Side-chain replacements in a nanobody against an Actinoplanes immunity protein 35 domain

The site on this Actinoplanes immunity protein 35 domain-containing protein combines greasy side chains with polar groups and exposed loop backbone. A binder must cover the former without leaving the latter short of hydrogen-bond partners. All structures and changes in binding described here were computed, and none was checked by experiment.

Target sequence: MVLKRPDQGVVLQDAYQRAQELLDETVRRDTGDVVIVSCTEFPSSWVFGYQTRRFMRGDVMASMVGNGPVVVPKSGAEPYTGGSATPIAEQVGENPV

Starting nanobody sequence: QVQLQESGGGLVQAGGSLRLSCAASGTTDSINSIGWYRQAPGKERELVAGILSSGGTGYADSVKGRFTISRDNAKNTVYLQMNSLKPEDTAVYYCAVLIIERGPGFEQYMYWGQGTQVTVSS

The predicted pose of the binder on its target:
Amino acid sequence: MVLKRPDQGVVLQDAYQRAQELLDETVRRDTGDVVIVSCTEFPSSWVFGYQTRRFMRGDVMASMVGNGPVVVPKSGAEPYTGGSATPIAEQVGENPV
Amino acid sequence: QVQLQESGGGLVQAGGSLRLSCAASGTTDSINSIGWYRQAPGKERELVAGILSSGGTGYADSVKGRFTISRDNAKNTVYLQMNSLKPEDTAVYYCAVLIIERGPGFEQYMYWGQGTQVTVSS
């Protein structure tokens, strides 16, 4: 059972589903099968790293590059992909919880 | 950070061979893979061959059987042996490394060399 506290915003289970939906609408349409490989909580957001399933299984030719992580704001604002040129903590201006 | 130095490009007749080298220096502990990319005039940059830190290799269909990627860990150098070269292989060849850090966001960074020209004449 996942407890949801109103004053903490979007909880992990909802954030994960929203990240998957963004990937379905964007990356998976253009690039193909990717999997979420990390989840990190920040005070104001959830951040999900992803990569192709084939690359994770050892197919070096299937790597995505230049793909920043999915950021899901706890405020309920639209999820987005971060940039890949700088650490995500600098982009969101916070340190992980 | 990682610095990459390519060498070995040049002009060669069709059917000939070249060996490209990519020497990596700097902070190399997080390198997950090293790849050779190429870009012909008016075309997008494409991954031609790659090698994982674990040793696994892969090739684009257009070069399978003709190109071989290899690594000399003692020298932090990756090679691309290019045999049976065709005019269609003419491009600027770039070495690139993929850095994966398992911190927040599963951080994935690409570092690129400056490129080396390969010209295959008929």

Numbering runs sequentially along each chain, not by an antibody scheme. Every replacement was in the nanobody, and each trial was compared with the baseline, the best design up to that point.

Trial 1 changed Asn32 to Tyr, Leu98 to Ile and Gln108 to Asn, and predicted affinity was far lower, with no reliable pose. In the binding loop CDR3, Leu98 had rested on target Phe55, while Gln108 had hydrogen-bonded to target Gln51, Asn67 and the Tyr50 backbone. The shorter Asn may not have reached these partners, although its effect was not isolated.

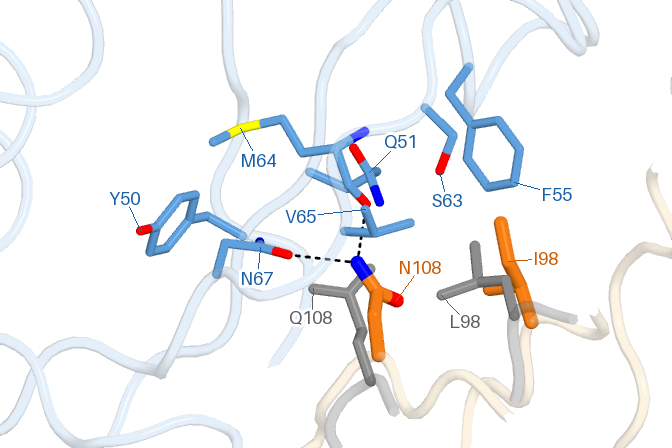
Gln108 to Asn and Leu98 to Ile near target Tyr50, Gln51, Phe55 and Asn67, with old side chains gray, new ones orange and target residues blue. Each close-up shows one of several predicted models, with close polar atoms joined by dashes; the text goes by what most predictions agree on, which may be fewer bonds.

Trial 2 changed Asn32 to Arg and Ser33 to Thr in CDR1, leaving predicted affinity essentially unchanged. Both moved from marginal contact to lying against target Phe55, and Thr33 also met target Val60. The added contact brought no evident benefit, and the baseline stayed.

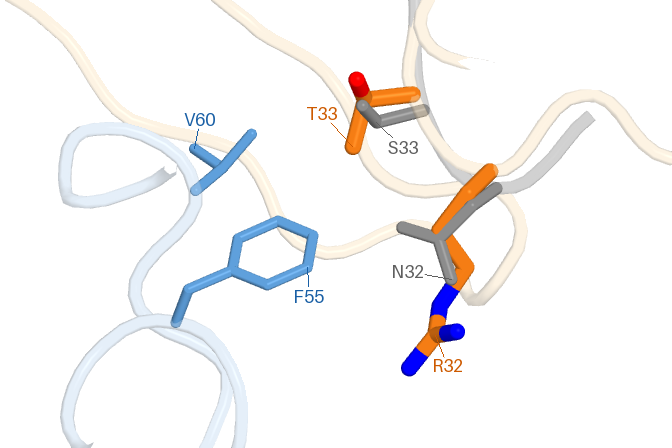
Ser33 to Thr and Asn32 to Arg beside target Phe55 and Val60.

In trial 3, Pro104 to Tyr and Gln108 to Leu were expected to hurt greatly, and the complex could not be modelled with confidence. Pro104 had lain against target Thr40, Phe42 and Pro96. Leu cannot form the side-chain hydrogen bonds of Gln108, but losing the rigid proline may also have mattered.

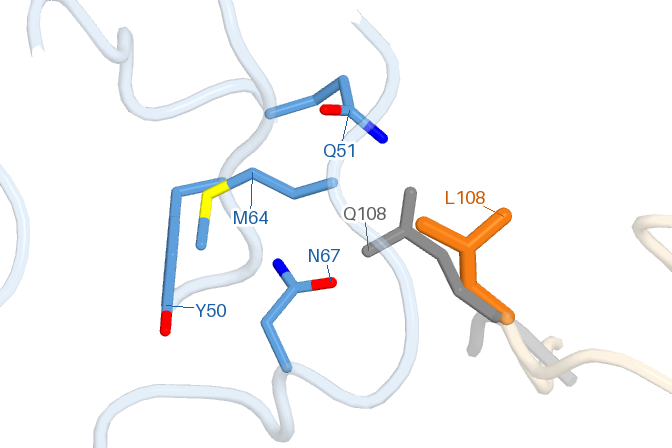
Gln108 to Leu, overlaid on the earlier pose, near target Tyr50, Gln51 and Asn67.

Trial 4 changed Phe106 to Tyr and Met110 to Asp, and predicted affinity was higher. Tyr106 still covered target Val37, left Gly49, and bonded through its backbone to Ser38. Asp110 kept methionine's contact with target Val65 and added hydrogen bonds to Ser84 and the Gly66 backbone, suggesting that this loop suited a polar partner. Nanobody Tyr37 and Tyr109 also gained contacts, while Ile100 left target Phe55. Both replacements entered the baseline.

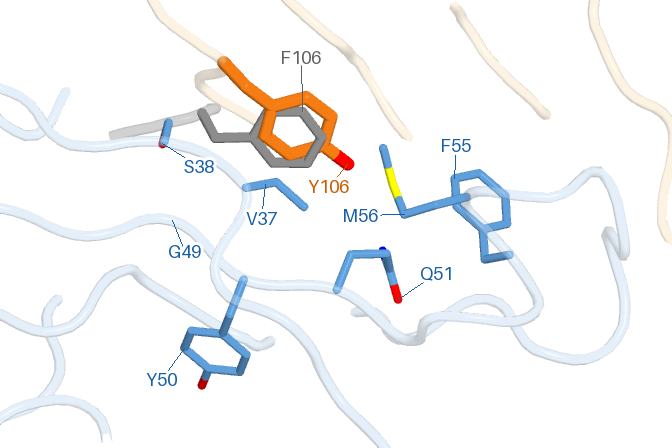
Phe106 to Tyr near target Val37, Ser38 and Gly49.

In trial 5, Leu52 to Tyr, Gly105 to Met and Tyr106 to Arg were together expected to help. In CDR2, Tyr52 retained leucine's contacts with target Phe55, Gly58 and Val60 and added backbone-directed hydrogen bonds at Phe55, Asp59 and Val60. Met105 supplied a flexible, greasy side chain against target Thr40 and Pro96, and its backbone bonded to Ser38. Arg106 only grazed the target, so the other replacements seemed likelier contributors. All three were carried forward.

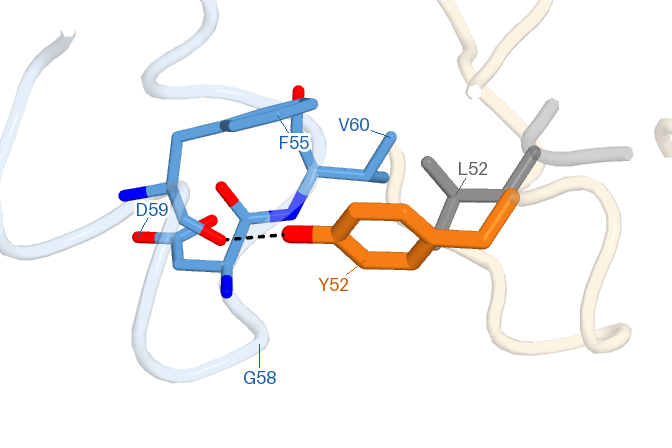
Leu52 to Tyr beside target Phe55, Gly58, Asp59 and Val60.

Trial 6 changed Ser33 to Val, Tyr52 to Arg and Asp110 to Thr, giving higher predicted affinity and a new baseline. Val33 covered target Val60 as well as Phe55, a good match for its nonpolar side chain. Arg52 lay along the same patch without tyrosine's hydrogen bonds, which were apparently dispensable. Thr110 sat against target Val65 and Gly66, kept the Gly66 bond, and traded a side-chain bond to Ser84 for one between backbones. Nanobody Ile100 returned to target Phe55.

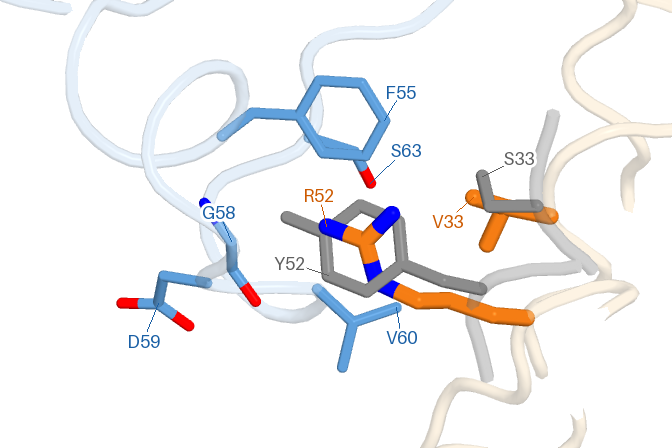
Tyr52 to Arg and Ser33 to Val near target Phe55, Gly58 and Val60.

Trial 7 changed Tyr59 to Phe, Tyr109 to Ser and Tyr111 to Leu. Predicted affinity was much lower, and no dependable pose emerged. Tyr109 had spread across the target loop from Ser84 to Pro87, and Tyr111 had contacted Ala85 and bonded to its backbone. Removing both rings probably left this loop poorly covered.

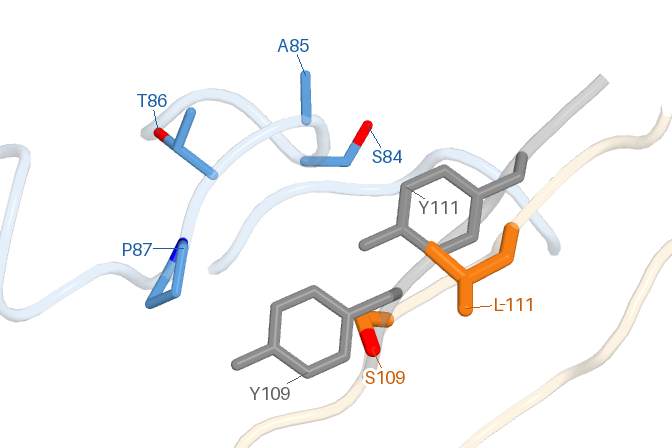
Tyr109 to Ser and Tyr111 to Leu beside target Ser84, Ala85, Thr86 and Pro87.

Gly50 to His and Tyr111 to Phe, in trial 8, were expected to hurt badly and left the pose uncertain. Gly50 had sat at the edge of target Val60 and Met61, where a ring may not have fitted. Phe also lacks the hydroxyl that may have bonded Tyr111 to target Ala85.

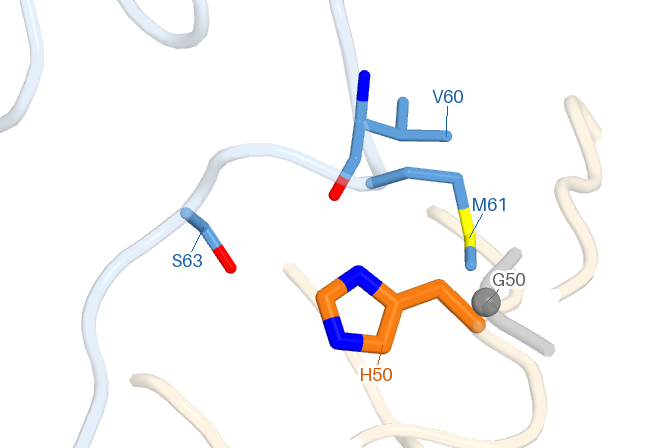
Gly50 to His near target Val60 and Met61.

With Val33 to Thr and Tyr59 to Lys in trial 9, predicted affinity was far lower. Thr33 only brushed target Phe55 and Val60, and position 59 stayed marginal to target Met61. Nanobody Gln108 and Tyr111 lost their bonds to target Asn67 and Ala85, respectively. Thr had been tolerated in trial 2, but against Ser, so it may simply have suited this greasy patch less than Val.

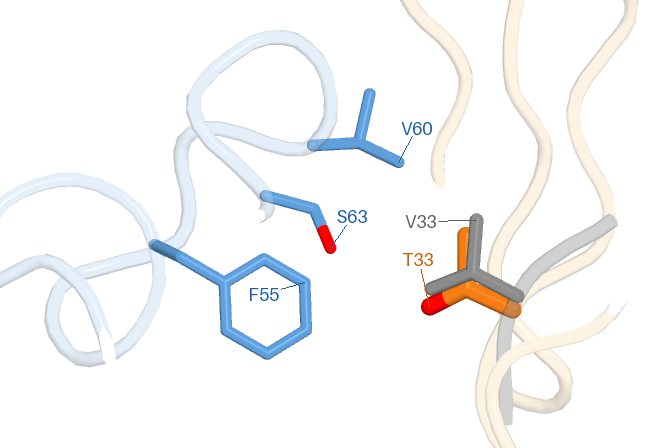
Val33 to Thr beside target Phe55 and Val60.

Trial 10 changed Val33 to Ala, Arg106 to Tyr and Glu107 to Tyr, a combination expected to hurt considerably. The smaller Ala33 no longer reached target Val60. Glu107 had rested on target Pro87 and Ile88 and bonded to the Ile88 backbone, whereas Tyr107 merely skimmed Thr40. Tyr106 gained target Val37 and Met56, apparently without compensating.

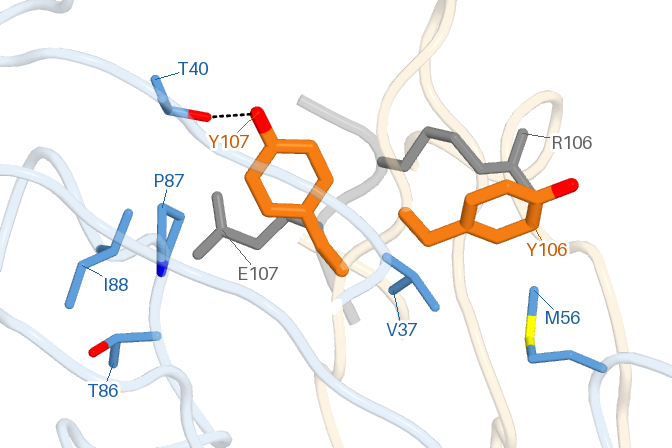
Glu107 to Tyr and Arg106 to Tyr near target Val37, Thr40, Met56, Pro87 and Ile88.

Trial 11 changed Tyr59 to Phe and Leu98 to Ile, and predicted affinity was markedly lower. Ile98 met target Val65 instead of Phe55, and nanobody Ile100 also left Phe55. Branching closer to the backbone may have shifted CDR3 off that ring. Position 59 remained peripheral, so contacts could not explain any part it played.

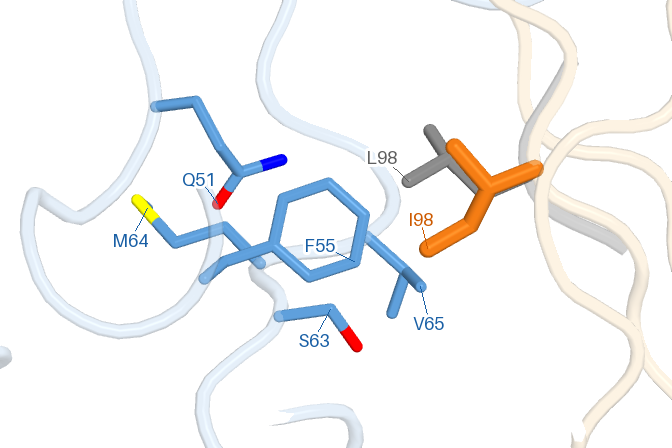
Leu98 to Ile near target Phe55 and Val65.

In trial 12, Arg52 to Tyr, Tyr59 to Phe and Leu98 to Arg were expected to hurt severely, with no trustworthy pose. Tyr52 had been accommodated in trial 5. Suspicion therefore fell more on position 59 or on the charge placed at 98, beside target Phe55.

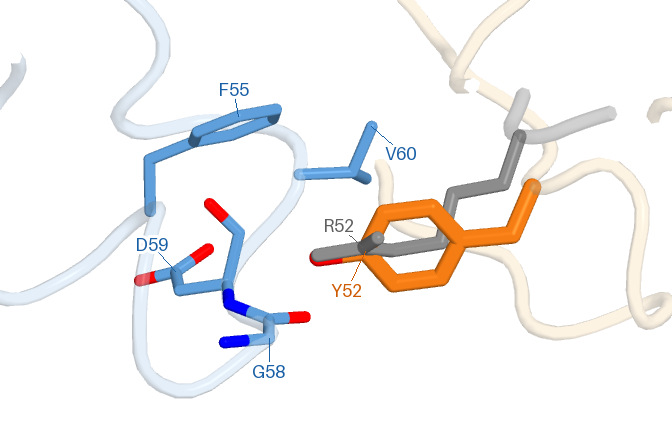
Arg52 to Tyr beside target Phe55, Gly58 and Val60.

Trial 13 changed Leu98 to Phe, Met105 to Tyr and Thr110 to Asn. Predicted affinity was far lower, and the binding mode was unresolved. The new rings may have been too bulky where Leu98 had met target Phe55 and Met105 had met Thr40 and Phe42. The role of Asn110 could not be separated.

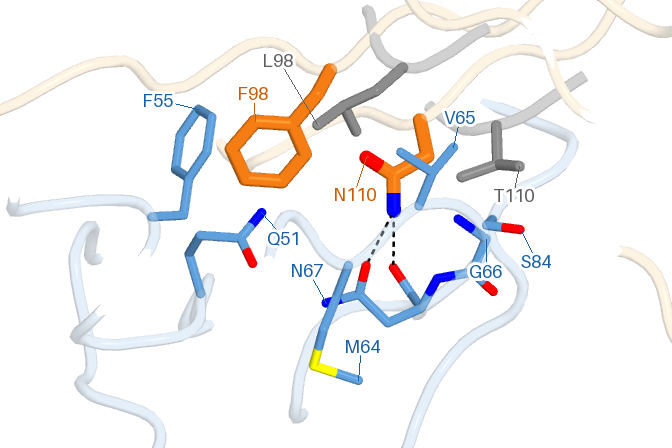
Thr110 to Asn and Leu98 to Phe near target Phe55, Val65, Gly66 and Ser84.

Met105 to Ala, Glu107 to Tyr and Thr110 to Asp gave much lower predicted affinity in trial 14. Ala105 lost target Phe42 and the Ser38 bond. Tyr107 lay against target Thr40, Phe42 and Ile88 but lacked the bond to the Ile88 backbone. Asp110 remained well bonded to target Gly66 and Ser84, making it a less likely cause.

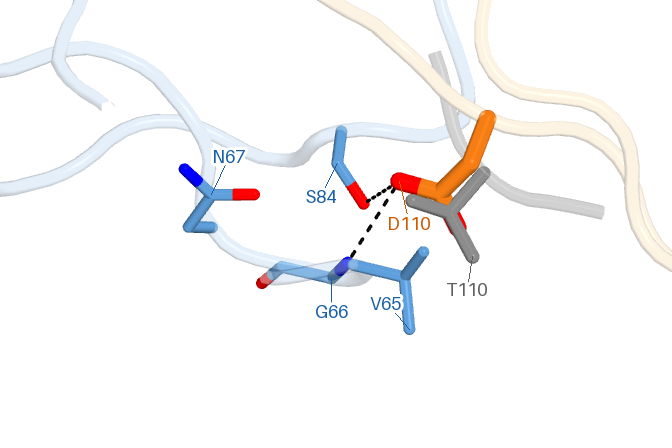
Thr110 to Asp beside target Val65, Gly66 and Ser84.

Trial 15 changed Met105 to Leu and Glu107 to Pro, which were expected to hurt substantially and yielded no credible pose. Proline lacks the carboxylate that probably held the target Ile88 backbone, and it may have distorted CDR3. The branched Leu may also have fitted target Thr40 less well.

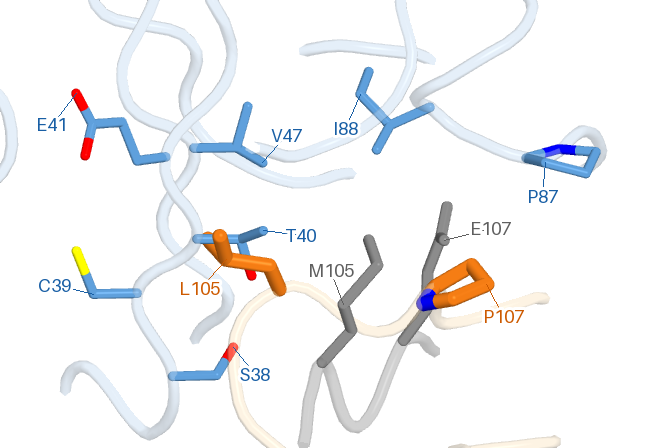
Met105 to Leu and Glu107 to Pro, overlaid on the earlier pose, near target Ser38, Thr40, Pro87 and Ile88.

Trial 16 changed Ile51 to Leu, Gly58 to Asp and Tyr59 to His, and predicted affinity was far lower. Positions 51 and 59 stayed at the fringe. Nanobody Asp58 reached target Met61 but came close to target Asp59, suggesting charge repulsion. Gln108 also lost its bond to target Asn67.

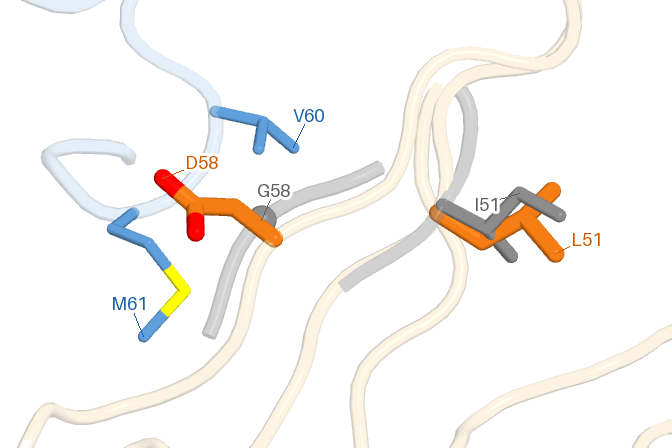
Gly58 to Asp and Ile51 to Leu near target Val60 and Met61.

The best design was the baseline from trial 6, differing from the start by Val33, Arg52, Met105, Arg106 and Thr110. Its predicted affinity was far higher than the starting nanobody's, and its interface was modelled with confidence.

Final nanobody sequence: QVQLQESGGGLVQAGGSLRLSCAASGTTDSINVIGWYRQAPGKERELVAGIRSSGGTGYADSVKGRFTISRDNAKNTVYLQMNSLKPEDTAVYYCAVLIIERGPMREQYTYWGQGTQVTVSS

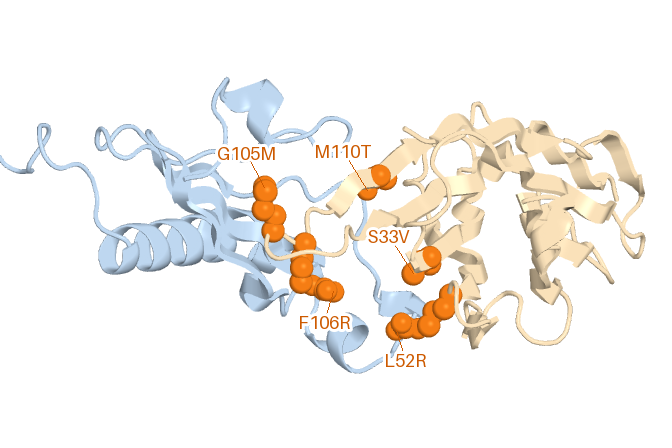
The final complex, with the target pale blue, the nanobody pale orange and side chains that differ from the start as orange spheres.

Because replacements came in groups, individual preferences remained inferences. Around target Phe55 and Val60, the predictions favored aliphatic Val33, Leu98 and Ile100, with a long side chain at 52. Framework Leu47 covered target Met61, and Tyr37 and Trp112 covered target Val65. In CDR3, the predictions favored flexible Met105 against target Thr40 and Phe42, Glu107 at the target Ile88 backbone, and Gln108 among target Tyr50, Gln51 and Asn67. They also favored a small hydrogen-bonding residue at 110, by target Gly66 and Ser84, and tyrosines at 109 and 111 along the adjoining target loop. They argued against removing these polar anchors, reshaping Leu98, enlarging Gly50 or placing an acid near target Asp59. Every variant lacking nanobody Tyr59 also fared poorly despite its slight contact, so the predictions favored leaving it in place.